# What an HTH gntR-type domain wants from a minibinder

The target is an HTH gntR-type domain-containing protein from Dactylosporangium.

Target sequence: MLTMAPAKYQDVADELRRRIVTRAFPPGSSLPSEHDIAAAFNCKRDTVRAAIAELVREGLLCTARGRTACVRAPLEKSVVILPAGAEVNARPASRPEADAHGWSPGLPVFEISRPGFPPLVYPAEAYTLTTATD

Starting design, a 64-residue minibinder: MSFAEKLKNMTKEEKIEFLEELFESSKEWFKAQRKANGLSPSEFTPQEKYYFKQLMEAYLDVLQ

Here is the predicted structure of the unmutated complex.
Amino acid sequence: MLTMAPAKYQDVADELRRRIVTRAFPPGSSLPSEHDIAAAFNCKRDTVRAAIAELVREGLLCTARGRTACVRAPLEKSVVILPAGAEVNARPASRPEADAHGWSPGLPVFEISRPGFPPLVYPAEAYTLTTATD
Amino acid sequence: MSFAEKLKNMTKEEKIEFLEELFESSKEWFKAQRKANGLSPSEFTPQEKYYFKQLMEAYLDVLQ
Repeated sequence: MLTMAPAKYQDVADELRRRIVTRAFPPGSSLPSEHDIAAAFNCKRDTVRAAIAELVREGLLCTARGRTACVRAPLEKSVVILPAGAEVNARPASRPEADAHGWSPGLPVFEISRPGFPPLVYPAEAYTLTTATD
Repeated sequence: MSFAEKLKNMTKEEKIEFLEELFESSKEWFKAQRKANGLSPSEFTPQEKYYFKQLMEAYLDVLQ
């Protein structure tokens, strides 16, 4: 199998990803500096920057101007306990909904509906849907 | 069927009773939701406010 030559940066990205997923780098924590990562992997700092950029594109890391990359902290989501007999539809928010709640146009929402009831609309980024436990 | 469609097939008295029952059951449901999220009994969410705005508008329309 013929592979392209950035395998070393992908090795760095894969190991950093593993540490993020396993929480060796906890949510919200700072990564080591690019210099320290490069030393640990015995690679160039440009290789480290490429790995970090990939993980930023994947949504696992956040960067800020002049700051060390951080593991993206998961937003603590609120829950909605689904009503009995509810149907859920994932869709973009309508314009009236976005205006009423101050949401970005087209924000993904969960629409929770029951026949004959007004729909319940929750932003998907801030809520987890669950069923009642007992 | 939509909320509006359900209301079309009711008499005025049936609509009032239905909306009052819906108001009370919805209040209890949202109270449980606030509790599940660690909110105080008076910490009304924007979703709850929007929901009850729609319900109140329907109620006022029936009375007029």

Every structure and every outcome below is computed by a structural model, not measured; the effects are plausible, but no experiment has checked them.

## 1. Q33E and N37S

Q: The starting design is the first reference, meaning the best design so far. In the middle of its helix 2, Gln33 becomes a negatively charged glutamate and Asn37 becomes the smaller serine. How does the binder fare?

A: The pair is expected to reduce affinity, and the reference stays as it is. In the reference, the side chains of Gln33 and Asn37 hydrogen-bond to the backbone of the target's Ile81 and Val79, and Asn37 also rests against Ser78. With both changed, the model cannot place the binder with any certainty. Probably the neutral amide side chains suit this strand better than a charge or a shorter hydroxyl, though the two mutations are not separated.

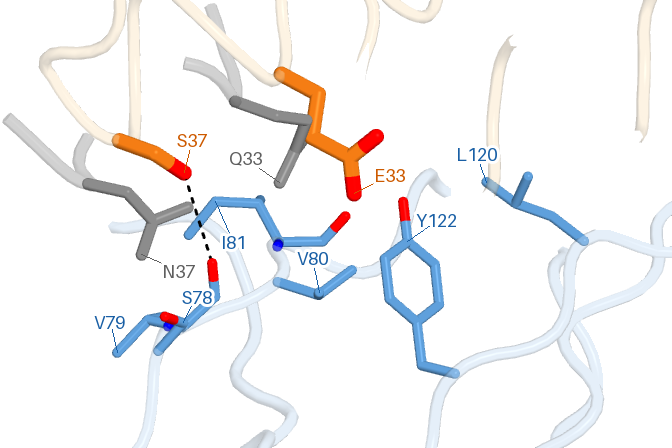
Close-up of Q33E and N37S, with the old side chains in gray, the new ones in orange and the target's Ser78, Val79, Val80, Ile81, Leu120 and Tyr122 in blue. Throughout, dashed lines are the polar contacts of just the one model drawn; the text counts only contacts that most of the models share.

## 2. L22A and Y51A

Q: Now two larger side chains are cut back to alanine: Leu22 near the start of helix 2, and Tyr51 in helix 3. What does the trimming do?

A: The modelled interface deteriorates, so the reference is kept. Leu22 sits against the target's Phe117, while Tyr51 covers Pro118 and Leu120. After the change, the binder has no dependable position on the target. Alanine is likely too small to fill either space, but which loss matters more cannot be told.

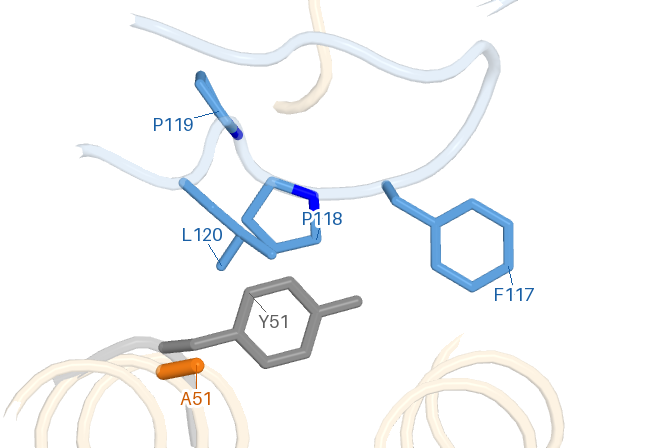
Close-up of Y51A beside the target's Phe117, Pro118, Pro119 and Leu120.

## 3. F18H and Q47P

Q: Phe18, at the start of helix 2, becomes histidine, and Gln47, at the start of helix 3, becomes proline. Does the complex gain or lose?

A: It gains: predicted affinity improves, and both mutations carry forward into a new reference. Gln47 touches the target's Tyr122 and Tyr127 and hydrogen-bonds to Tyr127. Pro47 gives up that bond but stays against both tyrosines. Residue 18 only grazes Gly116 before and after, while the binder's Tyr50 newly reaches Glu97. A rigid, apolar proline may suit the two aromatic rings, yet the contacts do not fully explain the gain.

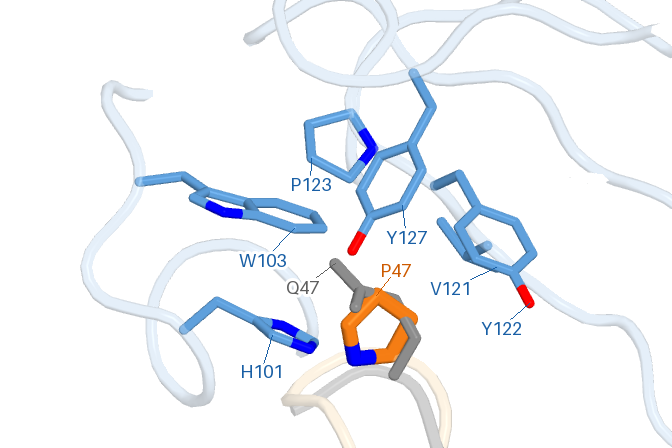
Close-up of Q47P beside the target's His101, Trp103, Val121, Tyr122, Pro123 and Tyr127.

## 4. F3H and P47K

Q: Phe3, at the start of helix 1, becomes histidine, and the new Pro47 becomes a long, positively charged lysine. What follows?

A: A large predicted loss of affinity follows, and the reference stands. Phe3 lies against the target's Gly116, Phe117 and Pro118, and Pro47 against Tyr122 and Tyr127. The model finds no reliable placement for the changed binder. Both mutations swap an apolar side chain for a more polar one at an apolar contact, which probably hurts, but their shares are unknown.

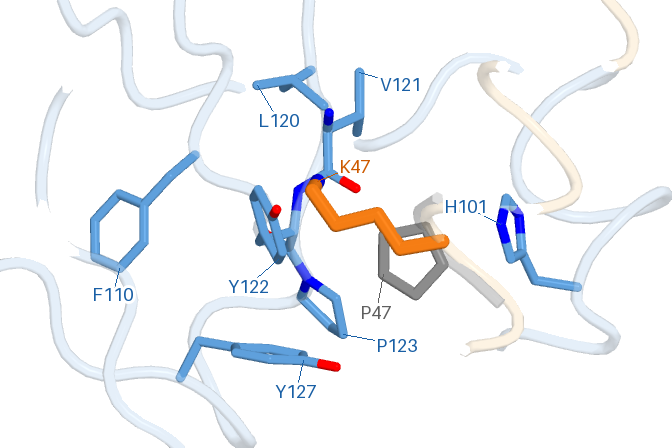
Close-up of P47K, laid onto the reference's pose, with the target's His101, Phe110, Leu120, Val121, Tyr122, Pro123 and Tyr127.

## 5. F3N and P47M

Q: The same two positions change again, Phe3 to the small, polar asparagine and Pro47 to the flexible, apolar methionine. Is this pair any different?

A: Not in outcome: the modelled interface deteriorates badly, and the reference is unchanged. Once more the contacts of Phe3 with the target's Gly116, Phe117 and Pro118, and of Pro47 with its two tyrosines, cannot be recovered in a trustworthy pose. Asparagine has no aromatic ring to set against Phe117, a likely cost. Whether methionine adds to the damage remains open.

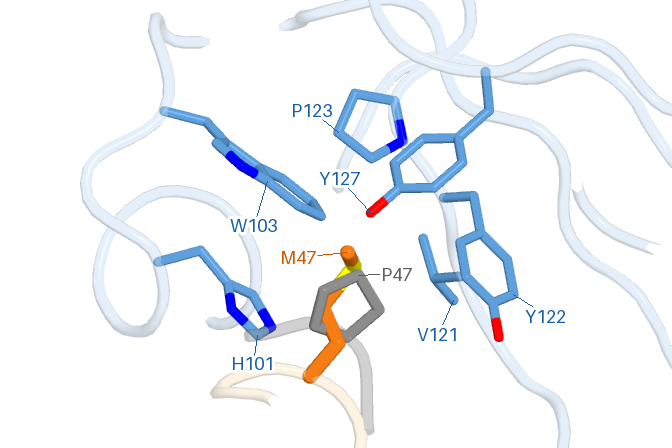
Close-up of P47M beside the target's His101, Trp103, Val121, Tyr122, Pro123 and Tyr127.

## 6. F3W and Y50G

Q: Phe3 becomes tryptophan, a larger aromatic residue, and Tyr50 in helix 3 becomes glycine. How does the design compare with the reference?

A: It compares poorly; affinity is expected to fall, and neither mutation is kept. Tyr50 rests on the target's Glu97, Ala100 and His101, and Phe3 holds its place by Gly116, Phe117 and Pro118. The new binder's position is too uncertain to read. Glycine has no side chain with which to replace the tyrosine's contacts, which may account for part of the loss, but Trp3 could contribute too.

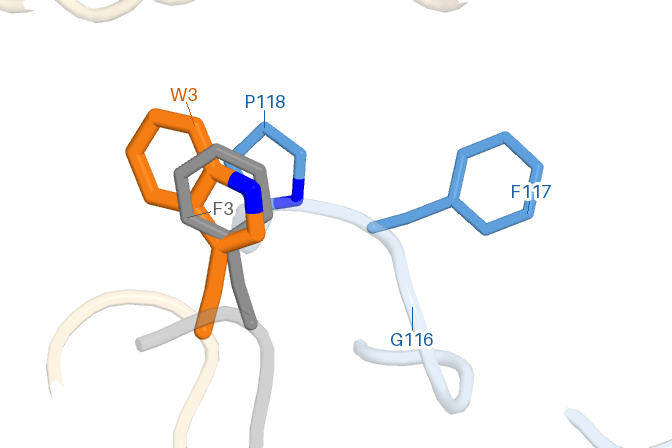
Close-up of F3W beside the target's Gly116, Phe117 and Pro118.

## 7. K8E and T45L

Q: In helix 1, Lys8 switches charge to glutamate; in the loop before helix 3, Thr45 becomes the more apolar leucine. What is the effect?

A: The mutations are expected to enhance affinity, and together they define the new reference. Residue 8 has no lasting contact with the target in either version. Thr45 only brushes the target's Tyr127; Leu45 brushes Ser78 as well. Elsewhere, Ser25 meets Phe117, and the side chains of Trp29 and Gln33 gain hydrogen bonds to the backbone of Ile81 and Val79. In exchange, Phe30 loses Leu120, and Tyr50 loses Glu97 and Ala100. Leucine's apolar surface may help beside Tyr127, but the direct change is small.

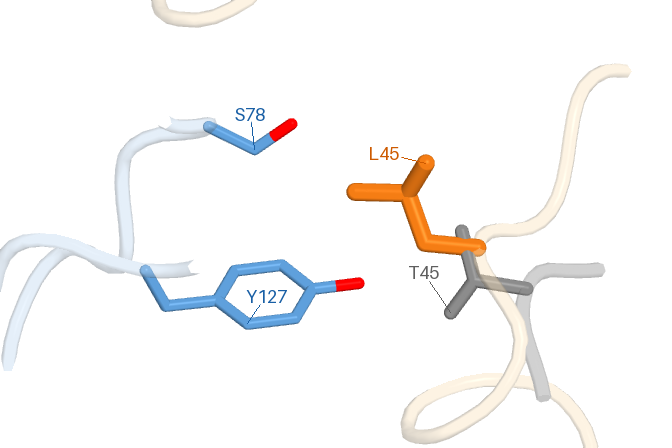
Close-up of T45L beside the target's Ser78 and Tyr127.

## 8. Y50E and E57D

Q: Tyr50 becomes glutamate, and further along helix 3 Glu57 becomes aspartate, which keeps the charge on a shorter side chain. Better or worse?

A: Worse, by the model's estimate, so the reference holds. Tyr50 sits against the target's His101, and Glu50 has no steady contact at all. Residue 57 touches nothing either way, which makes the loss of the aromatic ring at 50 the likelier cause. The surroundings shift as well: contacts with Arg114, Leu120 and Ser78 appear, while Ser25 leaves Phe117, Ala36 leaves Ile81 and Gln33 loses its bond to Val79.

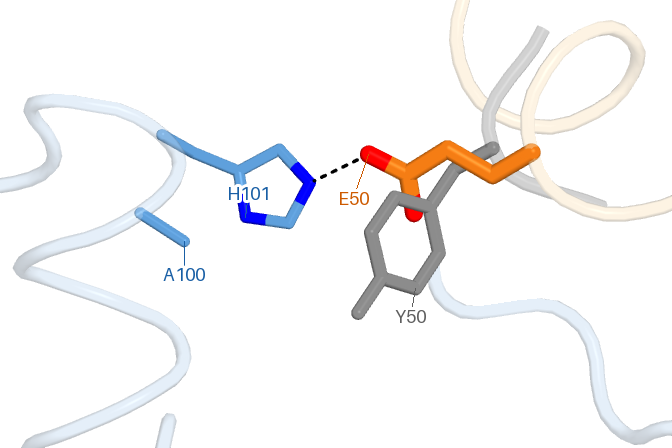
Close-up of Y50E beside the target's Ala100 and His101.

## 9. L22V and Y50E

Q: Glutamate is placed at 50 again, this time with Leu22 trimmed slightly to valine. Does the new partner change the result?

A: No, the modelled interface still deteriorates, and the reference is retained. Val22 keeps its contact with the target's Phe117, but Glu50 merely skims His101. The side chains of Gln33 and Tyr51 also lose hydrogen bonds, to the backbone of Val79 and to Arg114. New contacts with Gly116, Leu120 and Ser78 do not make up for this. The result again fits a need for an aromatic residue at 50, though valine's smaller size may matter too.

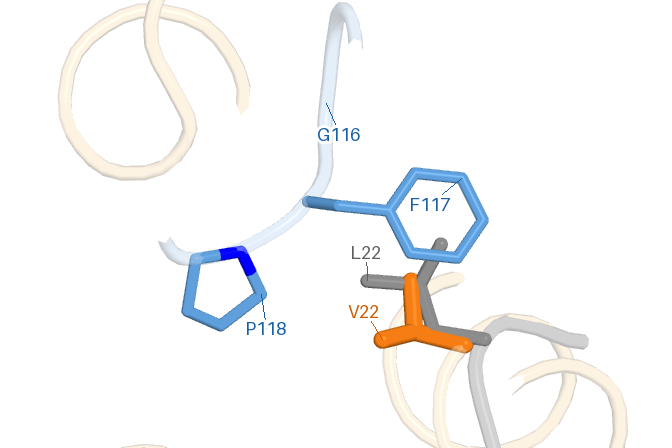
Close-up of L22V beside the target's Gly116, Phe117 and Pro118.

## 10. K6L and Y51N

Q: Lys6 in helix 1 becomes the uncharged leucine, and Tyr51 in helix 3 becomes asparagine. What does the model make of them?

A: It predicts a steep drop in affinity, and both mutations are dropped. Lys6 just grazes the target's Gly116, whereas Tyr51 covers Pro118 and Leu120 and hydrogen-bonds to Arg114. No pose of the new binder can be relied on. Asparagine is smaller and lacks the ring, so Tyr51 is the more probable source of the loss, though Leu6 is not cleared.

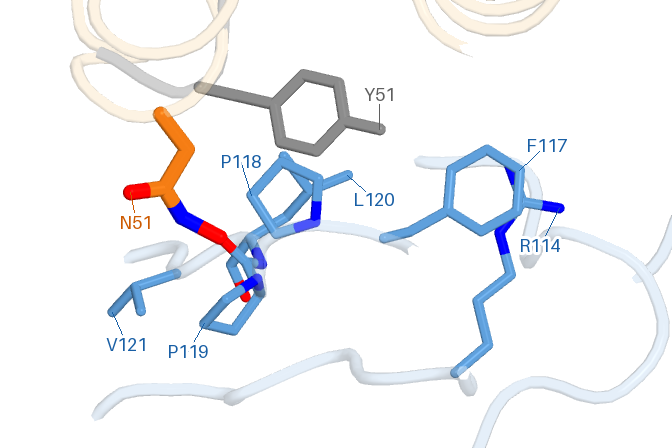
Close-up of Y51N beside the target's Arg114, Phe117, Pro118, Pro119, Leu120 and Val121.

## 11. L45V and P47W

Q: Leu45 becomes valine, a little smaller, and Pro47 becomes tryptophan, far larger. How does this corner respond?

A: Badly: affinity is expected to fall by a wide margin, and the reference remains. Leu45 lightly touches the target's Ser78 and Tyr127, and Pro47 rests on Tyr122 and Tyr127. The model loses track of where the binder sits. Tryptophan's bulk is a plausible cause, but the valine changes alongside it.

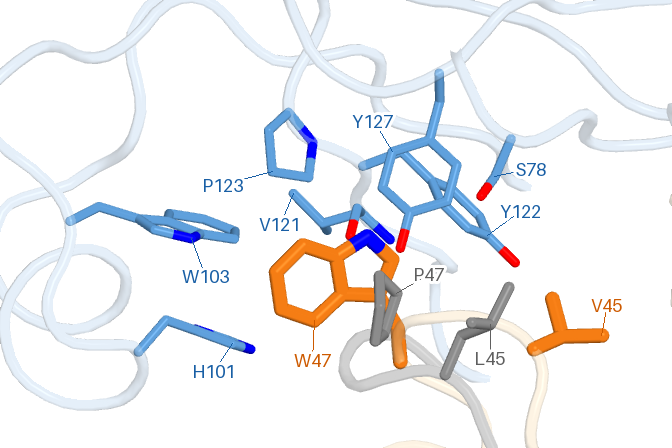
Close-up of P47W and L45V, laid onto the reference's pose, with the target's Ser78, His101, Trp103, Val121, Tyr122, Pro123 and Tyr127.

## 12. S25A and A36G

Q: Two small residues of helix 2 become smaller still: Ser25 to alanine and Ala36 to glycine. Does so little matter?

A: It does; the interface is predicted to weaken, and the reference stays. Ala25 keeps the contact with the target's Phe117, but Gly36 loses the one Ala36 makes with Ile81, probably because glycine has no side chain to offer. Hydrogen bonds from Gln33 to the backbone of Val79 and from Tyr51 to Arg114 also vanish, while Leu45 gains Tyr127 and Tyr50 gains Ala100.

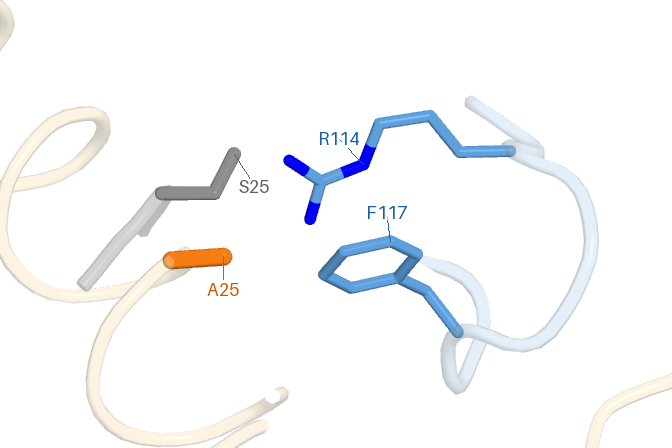
Close-up of S25A beside the target's Arg114 and Phe117.

## 13. H18F and A32V

Q: His18 returns to the original phenylalanine, and Ala32 in helix 2 grows into valine. What comes of it?

A: The modelled interface deteriorates, so His18 and Ala32 stay. Both positions keep the same faint contacts as before, with the target's Gly116 and Ile81. The visible changes lie elsewhere: Trp29, Gln33 and Tyr51 lose hydrogen bonds to Ile81, Val79 and Arg114, while Phe30, Asn37 and Tyr50 gain contacts with Leu120, Ser78 and Ala100. The mutated residues' own contacts do not explain the result.

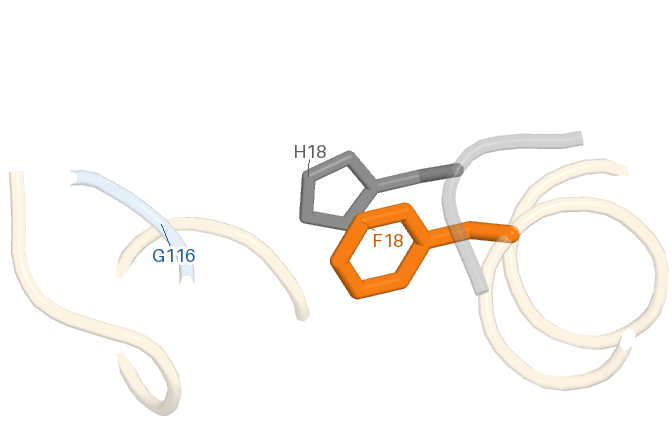
Close-up of H18F beside the target's Gly116.

## 14. F3S and L55E

Q: Phe3 becomes the small, polar serine, and Leu55, late in helix 3, becomes a charged glutamate. What happens?

A: Predicted affinity drops heavily, and the reference is untouched. Phe3 lies along the target's Gly116, Phe117 and Pro118, and Leu55 also meets Pro118. The altered binder has no well-defined pose. Two apolar contacts are replaced by polar side chains, a likely reason, though not one that can be divided between them.

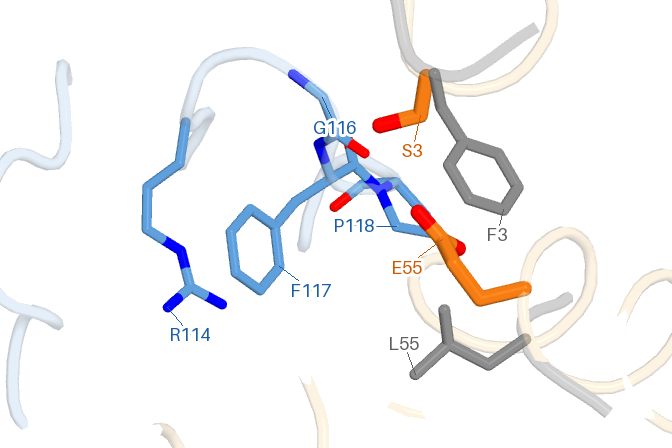
Close-up of F3S and L55E, laid onto the reference's pose, with the target's Arg114, Gly116, Phe117 and Pro118.

## 15. L45I and P47L

Q: Leu45 becomes its isomer isoleucine, and Pro47 becomes leucine, so both positions remain apolar. Is that enough?

A: It is not: the model expects a large loss, and the reference is kept. The touches of Leu45 on the target's Ser78 and Tyr127, and the firmer contact of Pro47 with Tyr122 and Tyr127, give way to an unresolved pose. Apolar character alone evidently does not preserve this corner. Proline's rigidity may be what is missed, but isoleucine could share the blame.

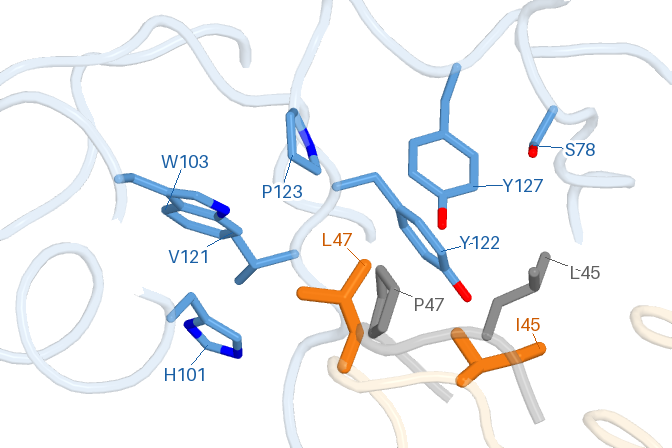
Close-up of P47L and L45I beside the target's Ser78, His101, Trp103, Val121, Tyr122, Pro123 and Tyr127.

## 16. W29E and Q33N

Q: In helix 2, the large aromatic Trp29 becomes a negatively charged glutamate, and Gln33 becomes asparagine, the same amide on a shorter side chain. Where does this lead?

A: To a stronger predicted interface, and both mutations join the reference. Trp29 touches the target's Pro83 and Leu120 and bonds to the backbone of Ile81; Glu29 keeps Pro83 and forms a salt bridge with Arg114. Asn33 keeps Val80 and the bond to Ile81's backbone but loses the one to Val79. Phe30 takes up contact with Leu120, while Ser25 leaves Phe117 and Tyr51 loses its bond to Arg114. The pairing of opposite charges at 29 probably helps, though Asn33 arrives with it.

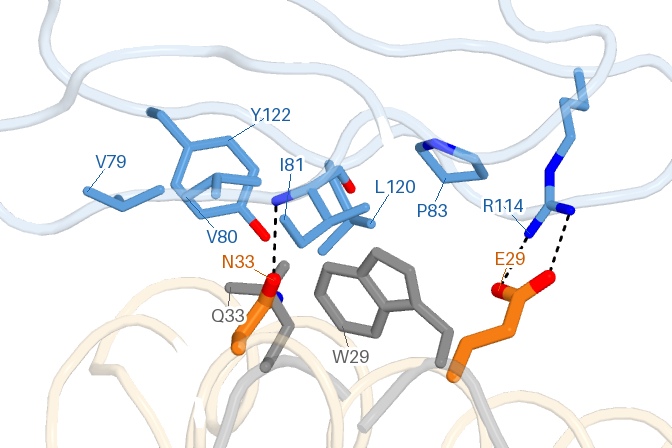
Close-up of Q33N and W29E beside the target's Val79, Val80, Ile81, Pro83, Arg114, Leu120 and Tyr122.

## 17. S25I and E48D

Q: Ser25 in helix 2 becomes the larger, apolar isoleucine, and Glu48 in helix 3 becomes the shorter aspartate. What do they bring?

A: They are expected to enhance affinity, and both enter the reference. Ser25 has no steady partner here, whereas Ile25 rests against the target's Phe117. Glu48 only brushes Leu120 and Tyr122, while Asp48 hydrogen-bonds to Tyr122. His18 also gains a side-chain bond to the backbone of Gly116, and Tyr51 reaches Pro119, though Ala32 lets go of Ile81. More apolar surface beside Phe117 is a likely benefit, with Asp48's share unresolved.

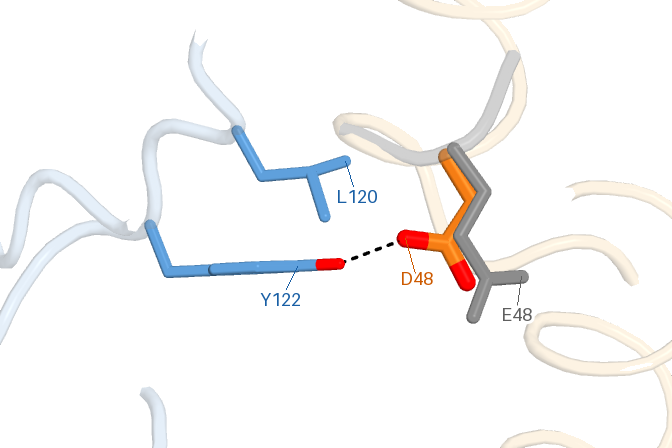
Close-up of E48D beside the target's Leu120 and Tyr122.

## 18. S42D and Y51N

Q: Ser42, in the loop before helix 3, becomes a charged aspartate, and Tyr51 becomes asparagine once more. What is the verdict?

A: A severe predicted loss, leaving the reference in place. Ser42 has no steady contact with the target, while Tyr51 covers Pro118, Pro119 and Leu120. The model cannot settle the new binder on the surface. Since asparagine at 51 has now accompanied two heavy losses with different partners, the missing aromatic ring is the likelier cause.

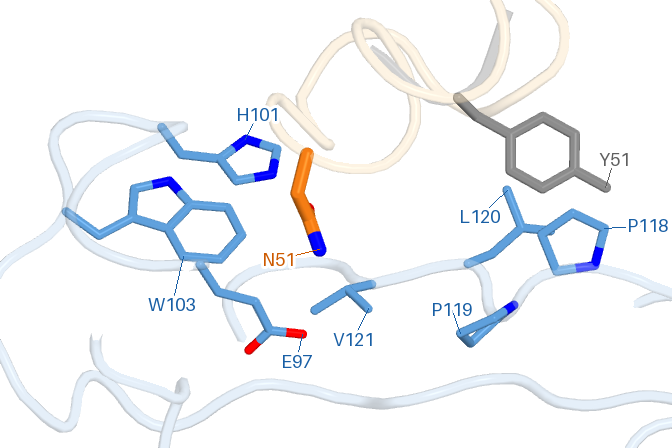
Close-up of Y51N, laid onto the reference's pose, with the target's Glu97, His101, Trp103, Pro118, Pro119, Leu120 and Val121.

## The final design

The last reference is the overall best, with a predicted affinity far better than the starting design's. It carries F18H, Q47P, K8E, T45L, W29E, Q33N, S25I and E48D.

Final design: MSFAEKLENMTKEEKIEHLEELFEISKEEFKANRKANGLSPSEFLPPDKYYFKQLMEAYLDVLQ

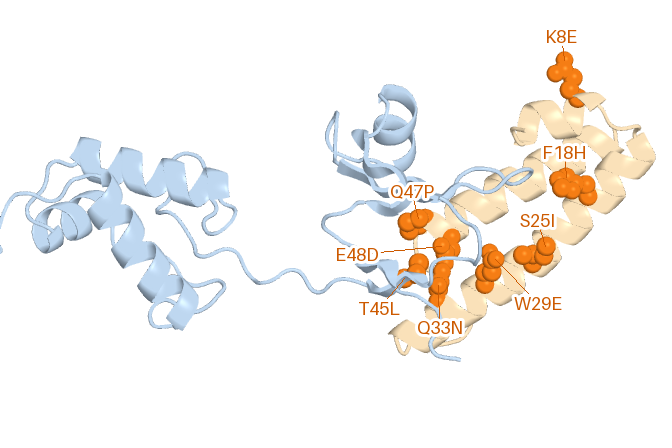
The whole final complex, with the target in pale blue, the binder in pale orange and the side chains that differ from the start as orange spheres.

## What this target wants from a binder

The predictions favor an apolar, partly aromatic surface over the target's Phe117, Pro118, Pro119 and Leu120. Phe3, Leu22, Ile25, Phe30, Tyr51 and Leu55 provide it. Every replacement tried at 3, 22, 51 and 55 comes with a predicted loss, so polar or much smaller side chains are best avoided there, although each was tested with a partner. At 25, isoleucine accompanies a gain and alanine a loss.

Along the strand from Ser78 to Ile81, the predictions favor neutral amides whose side chains bond to the target's backbone: Asn33 to Ile81 and Asn37 to Val79. Glutamate at 33 and serine at 37 fail together. Nearby, a negative charge at 29 suits Arg114.

At the target's Tyr122 and Tyr127, proline at 47 looks best. Lysine, methionine, tryptophan and leucine all coincide with large losses, but never alone. Leu45 and Asp48 support this corner, with less certainty about their own shares. Position 50 calls for tyrosine against Ala100 and His101; glycine and glutamate both go with losses.

His18 is favored over phenylalanine in both directions tried, always with another mutation alongside. Testing these mutations singly would show which ones truly matter.